Student: The target is a bacterial ChsH2 rubredoxin-like zinc ribbon domain-containing protein.

Its sequence is: MPESIIKGYYENLRKGKLIGNKCKCGGYTFPPTAACEHCGNSETEAIELSGEGALLFVSHSMAPPPNPRFNKIAPYAYGHVCLEEGIYVQAIINGIDIEPESLMKYYEKCPVKVRADIIEAEGLPVLAFKIV

The starting minibinder is: DEILRELKKLAKKYAKEPSKLKRAYIKFYIYDKLDQYRDEYKNIPGGIKKLKNIADKLIEMAKKEKNGLKKRITDMMGTHLGLILYPYLIKN

Predicted complex (target, then binder):
Amino acid sequence: MPESIIKGYYENLRKGKLIGNKCKCGGYTFPPTAACEHCGNSETEAIELSGEGALLFVSHSMAPPPNPRFNKIAPYAYGHVCLEEGIYVQAIINGIDIEPESLMKYYEKCPVKVRADIIEAEGLPVLAFKIV
Amino acid sequence: DEILRELKKLAKKYAKEPSKLKRAYIKFYIYDKLDQYRDEYKNIPGGIKKLKNIADKLIEMAKKEKNGLKKRITDMMGTHLGLILYPYLIKN
């Protein structure tokens, strides 16, 4: 049940695909869950999301406790993204300067356009985003 | 169980919040708490397995939950916990 959803999530990310669920109610869910996050219906269909969105907030990875999975890529920026489909996610923001002054500039410019950028940590794909 | 009790409190807080944006921030706080539990328990014998059992219990609780928002966040908690535990469960 949840295990096949979880495997599928990682398999699709490895292929560079953000596969969510679309419910007959019209709502989108990502990461995928057993049921629609909007109405609870378990009859959903897999659909590829665009990977386009807006960065709402960005900060440094100094928040404790650090995620050990990402130790080899630390320090990094992370932020809150709203996907075009109306889904809020938290993710690594890749490819930006993490110096405090640079992060402050990005923070002041938000919202800014971002696109999904699949990176790797400890042999598994990680959903990240880059400013476009 | 202290973890499950805390997560139930957060699910209730999420369900009571009328603002979609504020609910998103509560969800992010929940995800941060789940990451903290993973980091804390990965170094304890049987810790990852304990968290996996909690994830499974959250999915079961979500199936029985009648409140729409509480059901949805509880299901998302269990799924997210499963996602962050997966690297440790496959161990190769």

Tutor: All structures and binding effects here are computed predictions, not measurements.

Student: What does the first step, D35E in the binder's second helix, do?

Tutor: It ranks about the same, so the start remains the running best. The starting design has no reliable placement on the target, leaving its contacts unknown. Glu35 keeps the negative charge on a longer side chain but finds no steady partner.

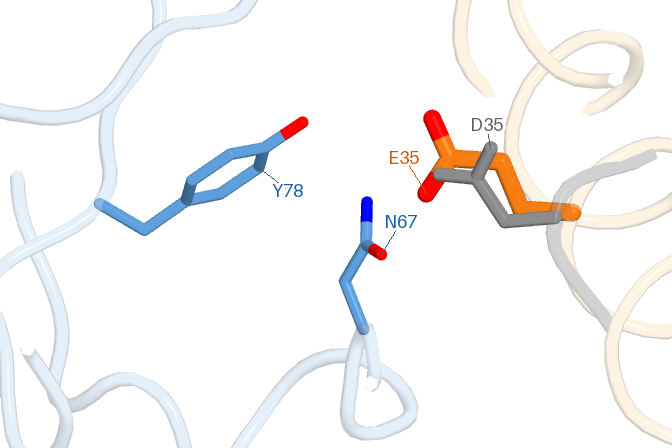
D35E is shown with target Asn67 and Tyr78, with the old side chain gray, the new one orange and target residues blue. In every panel, a dashed line is a polar contact in that particular model; the text follows the consensus of the predictions, so the two can differ.

Student: And F28L, in the same helix?

Tutor: Predicted binding is essentially unchanged, and Phe28 stays. Leucine gives up the aromatic ring while remaining hydrophobic. Neither version docks convincingly, so their contacts cannot be compared.

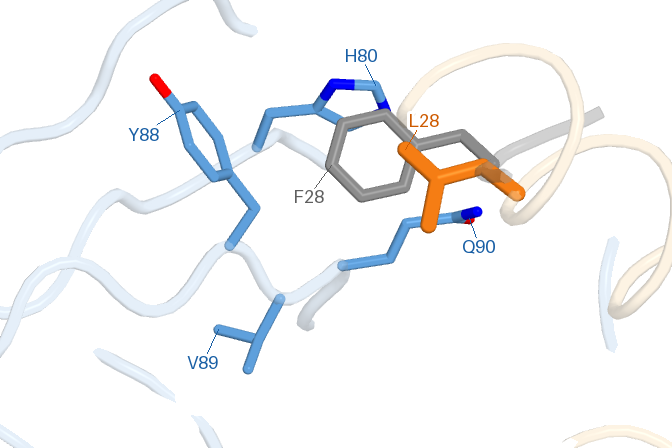
F28L is shown with target His80, Tyr88, Val89 and Gln90.

Student: What about Y88W, in the binder's fourth helix?

Tutor: It ranks level with the start and is not kept. Tryptophan offers a larger ring system than tyrosine, but it makes no lasting contact with the target.

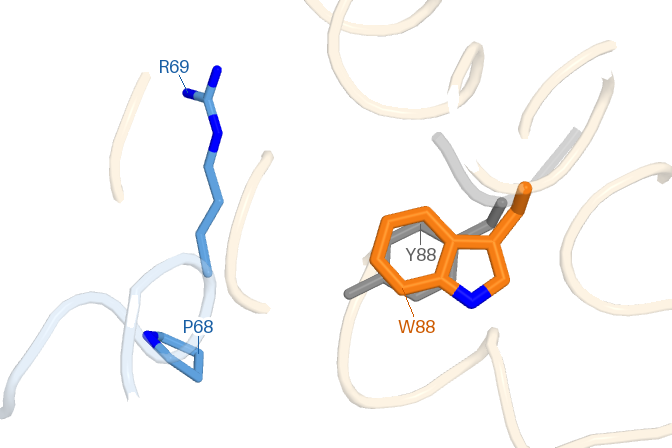
Binder replacement Y88W appears with target Pro68 and Arg69.

Student: How does F28S fare?

Tutor: It is predicted to bind worse and is dropped. Serine is small and polar, so losing hydrophobic bulk, which leucine largely preserves, may be the cost. There is no dependable model of either complex to confirm that.

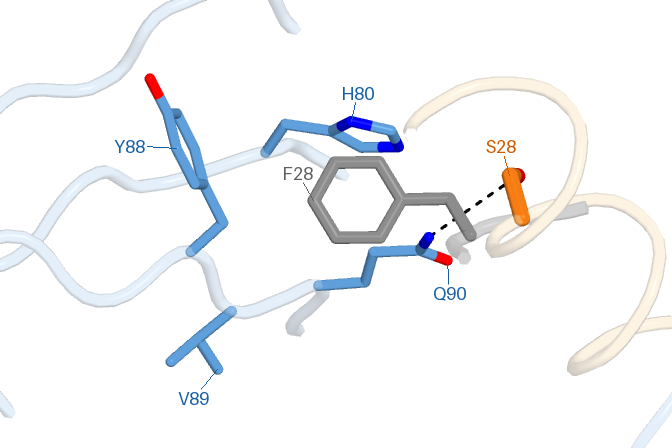
F28S appears with target His80, Tyr88, Val89 and Gln90.

Student: What happens with D39S, further along the second helix?

Tutor: Predicted affinity hardly moves, so Asp39 stays. The replacement removes a negative charge, and Ser39 hydrogen-bonds to the backbone of target Pro66, but that bond brings no evident advantage.

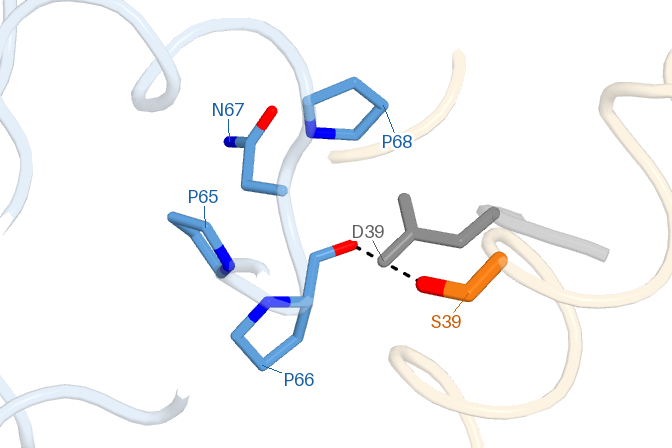
D39S is drawn with target Pro65, Pro66, Asn67 and Pro68.

Student: And K27Y, also in that helix?

Tutor: Predicted binding is weaker, and Lys27 is retained. A flexible, positively charged side chain becomes a bulky neutral ring. Either charge or shape could matter, but the binder's placement is too uncertain to tell.

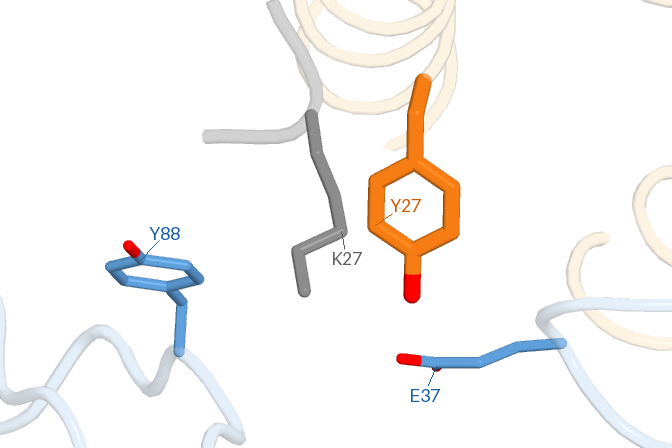
K27Y is drawn with target Glu37 and Tyr88.

Student: What does A24Q do, about a turn earlier?

Tutor: It ranks much like the start, which is still the running best. The longer, polar Gln24 hydrogen-bonds to target Glu37 and rests against target Tyr88. These contacts look reasonable and do not explain the lack of a gain.

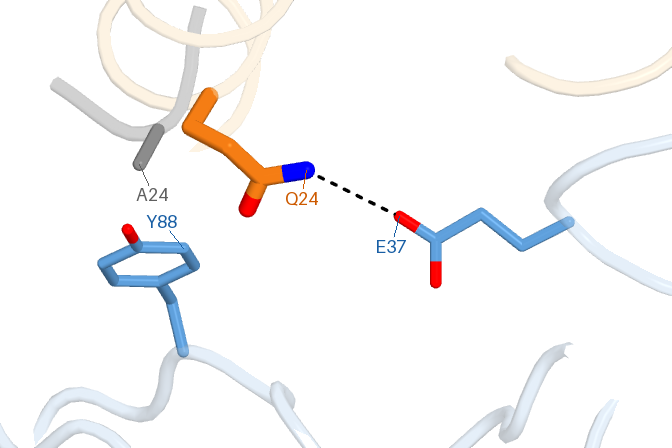
A24Q is shown with target Glu37 and Tyr88.

Student: How about R38L, in the second helix?

Tutor: Predicted binding is far stronger, and this becomes the running best. Where the start has no settled position, this variant sits with Leu38 against target Pro68. Proline's ring is nonpolar, so a compact hydrophobic side chain probably suits it better than a long, charged arginine.

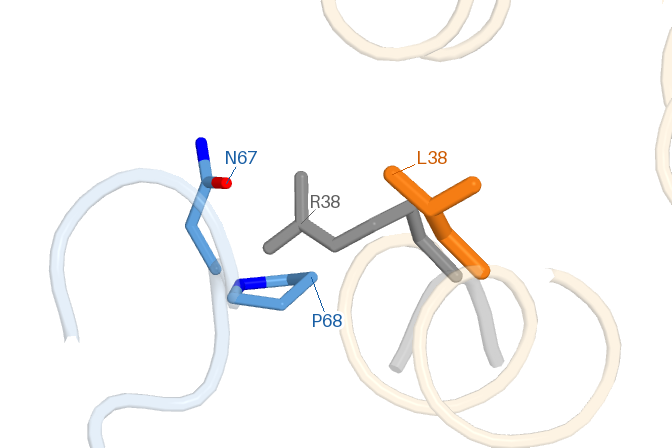
R38L is shown with target Asn67 and Pro68.

Student: With Leu38 in place, what does D75L in the fourth helix do?

Tutor: The ranking is about the same, so Asp75 stays. It hydrogen-bonds to the backbone of target Ala34 and Ala35, whereas leucine lies against Thr33 and Glu37 in the same target loop. The new packing may roughly offset the lost bonds.

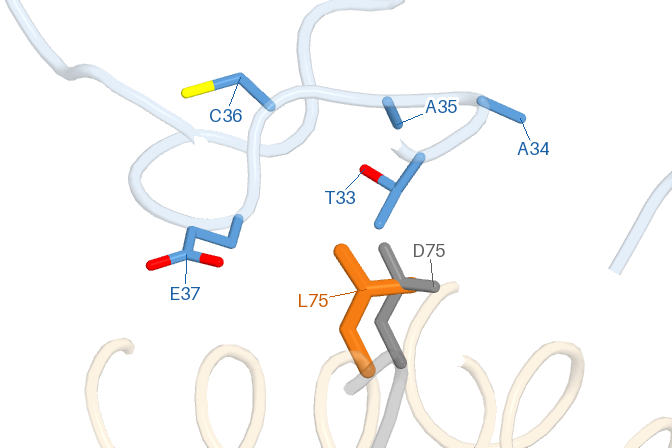
D75L appears with the target stretch from Thr33 to Glu37.

Student: And R72K, a turn before it?

Tutor: Predicted affinity holds steady, and the replacement is not kept. Binder Arg72 touches target Glu37 and His38 and hydrogen-bonds to their backbone. Lysine keeps only the packing against Glu37, while binder Asp75 gains contact with target Thr33. This suggests that arginine's hydrogen bonds bring little net benefit.

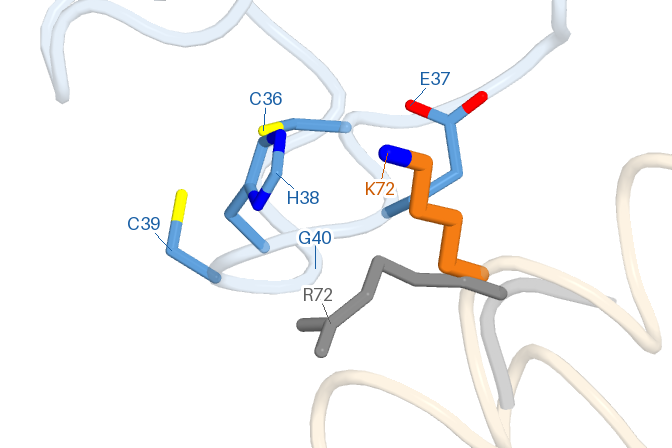
R72K appears with the target stretch from Cys36 to Gly40.

Student: What comes of I59Y, in the third helix?

Tutor: It is predicted to bind better and joins R38L in the running best. Ile59 touches only target Met1, while the larger tyrosine also reaches Pro2. Elsewhere, binder Lys52, Asp75 and Leu83 gain packing against target Met1, Ala34 and Tyr10, respectively. The ring plausibly covers more of the target's N-terminus and helps the binder sit more closely.

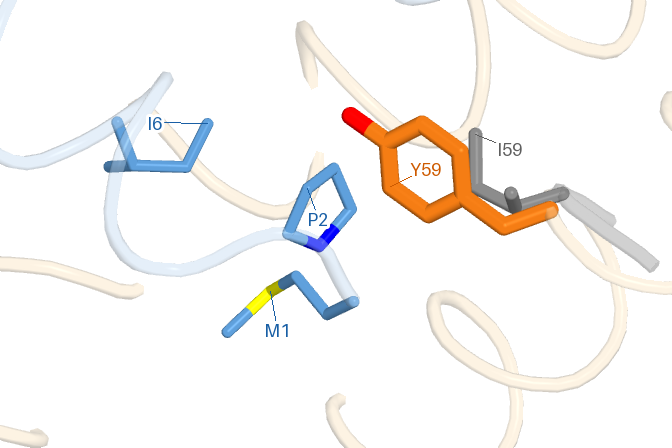
I59Y is drawn with target Met1, Pro2 and Ile6.

Student: What does D35E do on this background?

Tutor: Again it makes no real difference to the ranking, and Asp35 stays. Both acids lie against target Pro66 and Asn67. Glutamate adds a hydrogen bond to the Asn67 backbone, and binder Pro87 meets target Arg69. The cost of ordering a longer side chain may cancel these additions.

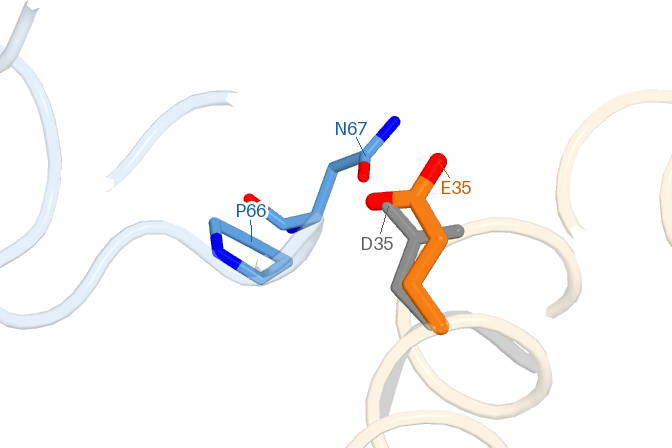
D35E is drawn with target Pro66 and Asn67.

Student: And F28N?

Tutor: Predicted affinity falls sharply, so Phe28 stays. Its ring lies across His80, Tyr88, Val89 and Gln90 on the target's strands, and asparagine reaches only Gln90. Binder Lys20 also loses its hydrogen bond to the target Gly86 backbone and its contact with target Tyr88, and binder Lys27 loses its bond to that tyrosine's backbone. A small polar side chain seems unable to hold the second helix against this surface.

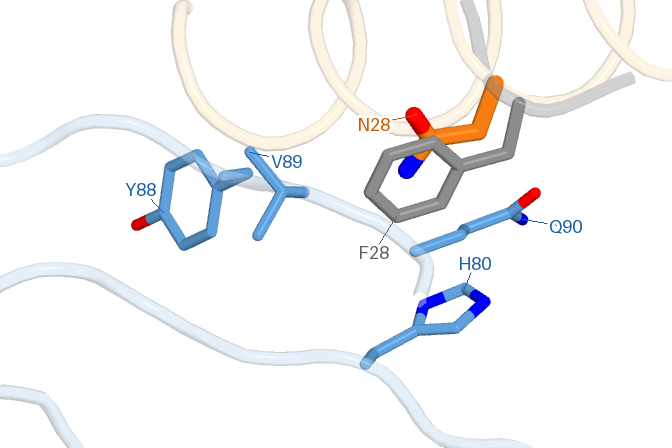
F28N is shown with target His80, Tyr88, Val89 and Gln90.

Student: How does R72A compare with the running best?

Tutor: It ranks better and is carried forward with R38L+I59Y. Here Arg72 runs along the target loop from Glu37 to Gly40, hydrogen-bonding to the backbone of Glu37 and His38. Alanine touches only Glu37, but binder Lys71 and Asp75 now press against target Ala35, and binder Pro87 against target Arg69. Removing a long, charged side chain may let the fourth helix settle in, which would also explain why lysine does not help.

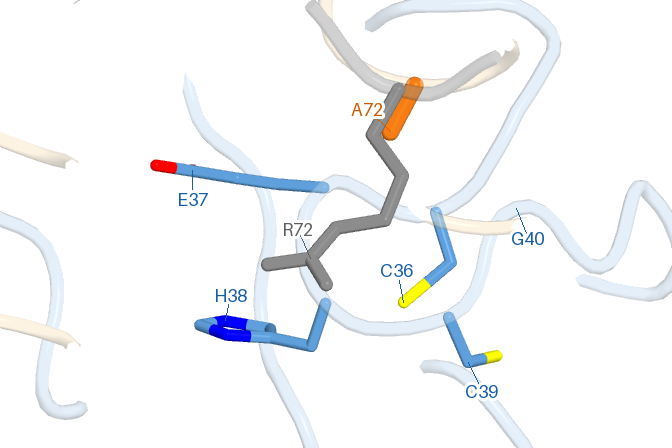
R72A is shown with the target stretch from Cys36 to Gly40.

Student: What about L89I, near the end of that helix?

Tutor: Predicted binding is about as strong as before, and Leu89 stays. Both isomers merely graze target Met1, so their branching probably matters little. Binder Pro87 loses contact with target Arg69 at no clear cost.

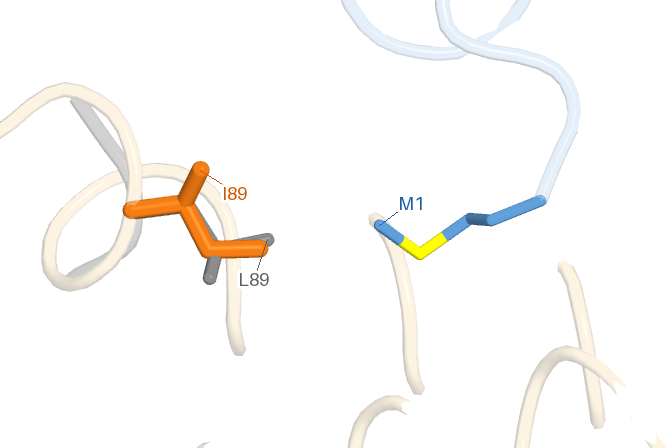
L89I appears with target Met1.

Student: And F28N, now that Ala72 is present?

Tutor: It ranks far worse again and is rejected. Asparagine keeps target Gln90 but gives up the ring's contacts with target His80, Tyr88 and Val89. Contacts along the fourth helix also change: binder Leu69, Ala72 and Asp75 pick up target His38, Ala35 and Thr33, respectively, while binder Lys71 leaves target Gly40 and Asp75 loses its hold on Ala35. The new contacts apparently cannot make up for the missing hydrophobic anchor.

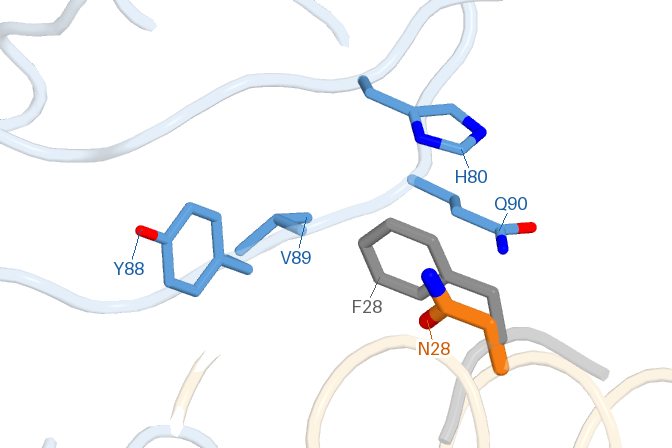
F28N appears with target His80, Tyr88, Val89 and Gln90.

Student: What does G68I do, early in the fourth helix?

Tutor: This step leaves predicted affinity about level, so Gly68 stays. Glycine only brushes target Cys39 and Gly40, whereas isoleucine rests on Cys39. Binder Asp32 and Asp75 gain contact with target Pro66 and Thr33, respectively. However, the salt bridge from binder Lys27 to target Glu37 disappears, as does the packing of binder Asp56 against target Met1 and binder Lys71 against target Ala35. Gains and losses seem to balance.

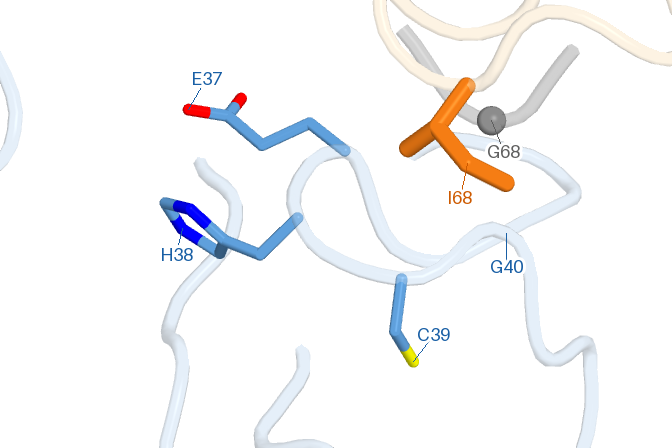
G68I is drawn with target Glu37, His38, Cys39 and Gly40.

Student: Which design ranks best overall?

Tutor: The one carrying R38L+I59Y+R72A. It is predicted to bind far better than the start, and its interface is modelled with confidence.

Its sequence is: DEILRELKKLAKKYAKEPSKLKRAYIKFYIYDKLDQYLDEYKNIPGGIKKLKNIADKLYEMAKKEKNGLKKAITDMMGTHLGLILYPYLIKN

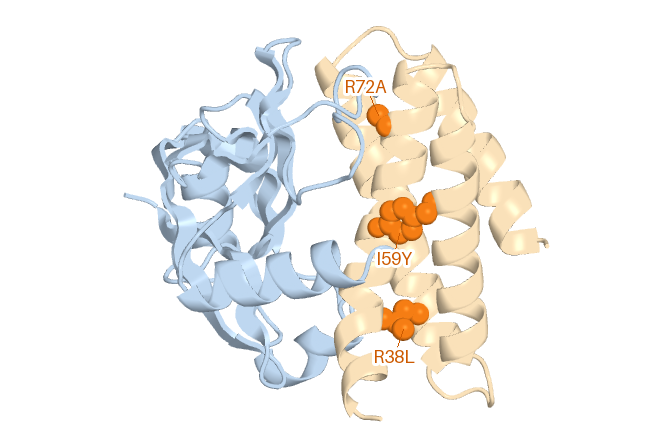
The whole final complex shows the target in pale blue and the binder in pale orange, with the side chains of R38L+I59Y+R72A as orange spheres.

Student: So what does this target want from a binder?

Tutor: The predictions favor hydrophobic side chains at two positions on the binder's second helix: Phe28 on the target strands around His80 and Tyr88, and Leu38 on target Pro68. Leucine ranks level with phenylalanine at 28, though that comparison is limited to the poorly placed start. On the third helix, they favor tyrosine at 59, large enough to span target Met1 and Pro2. On the fourth, they favor a small residue at 72 beside target Glu37.

Other modelled contacts complete the interface. Binder Lys27 supplies a positive charge for target Glu37, and binder Asp75 bonds to the backbone of target Ala34 and Ala35, although leucine does about as well at 75. Binder Leu83 and Tyr86 present hydrophobic surface to target Ile6 and Tyr10, but no replacement tests their importance.

The predictions argue against small polar residues at binder position 28, tyrosine at 27, arginine at 38 and long, positively charged side chains at 72. Hydrogen bonds from replacements at 24, 35 and 39 bring no clear gain, so matching a side chain's size and hydrophobicity to the local surface appears to matter more.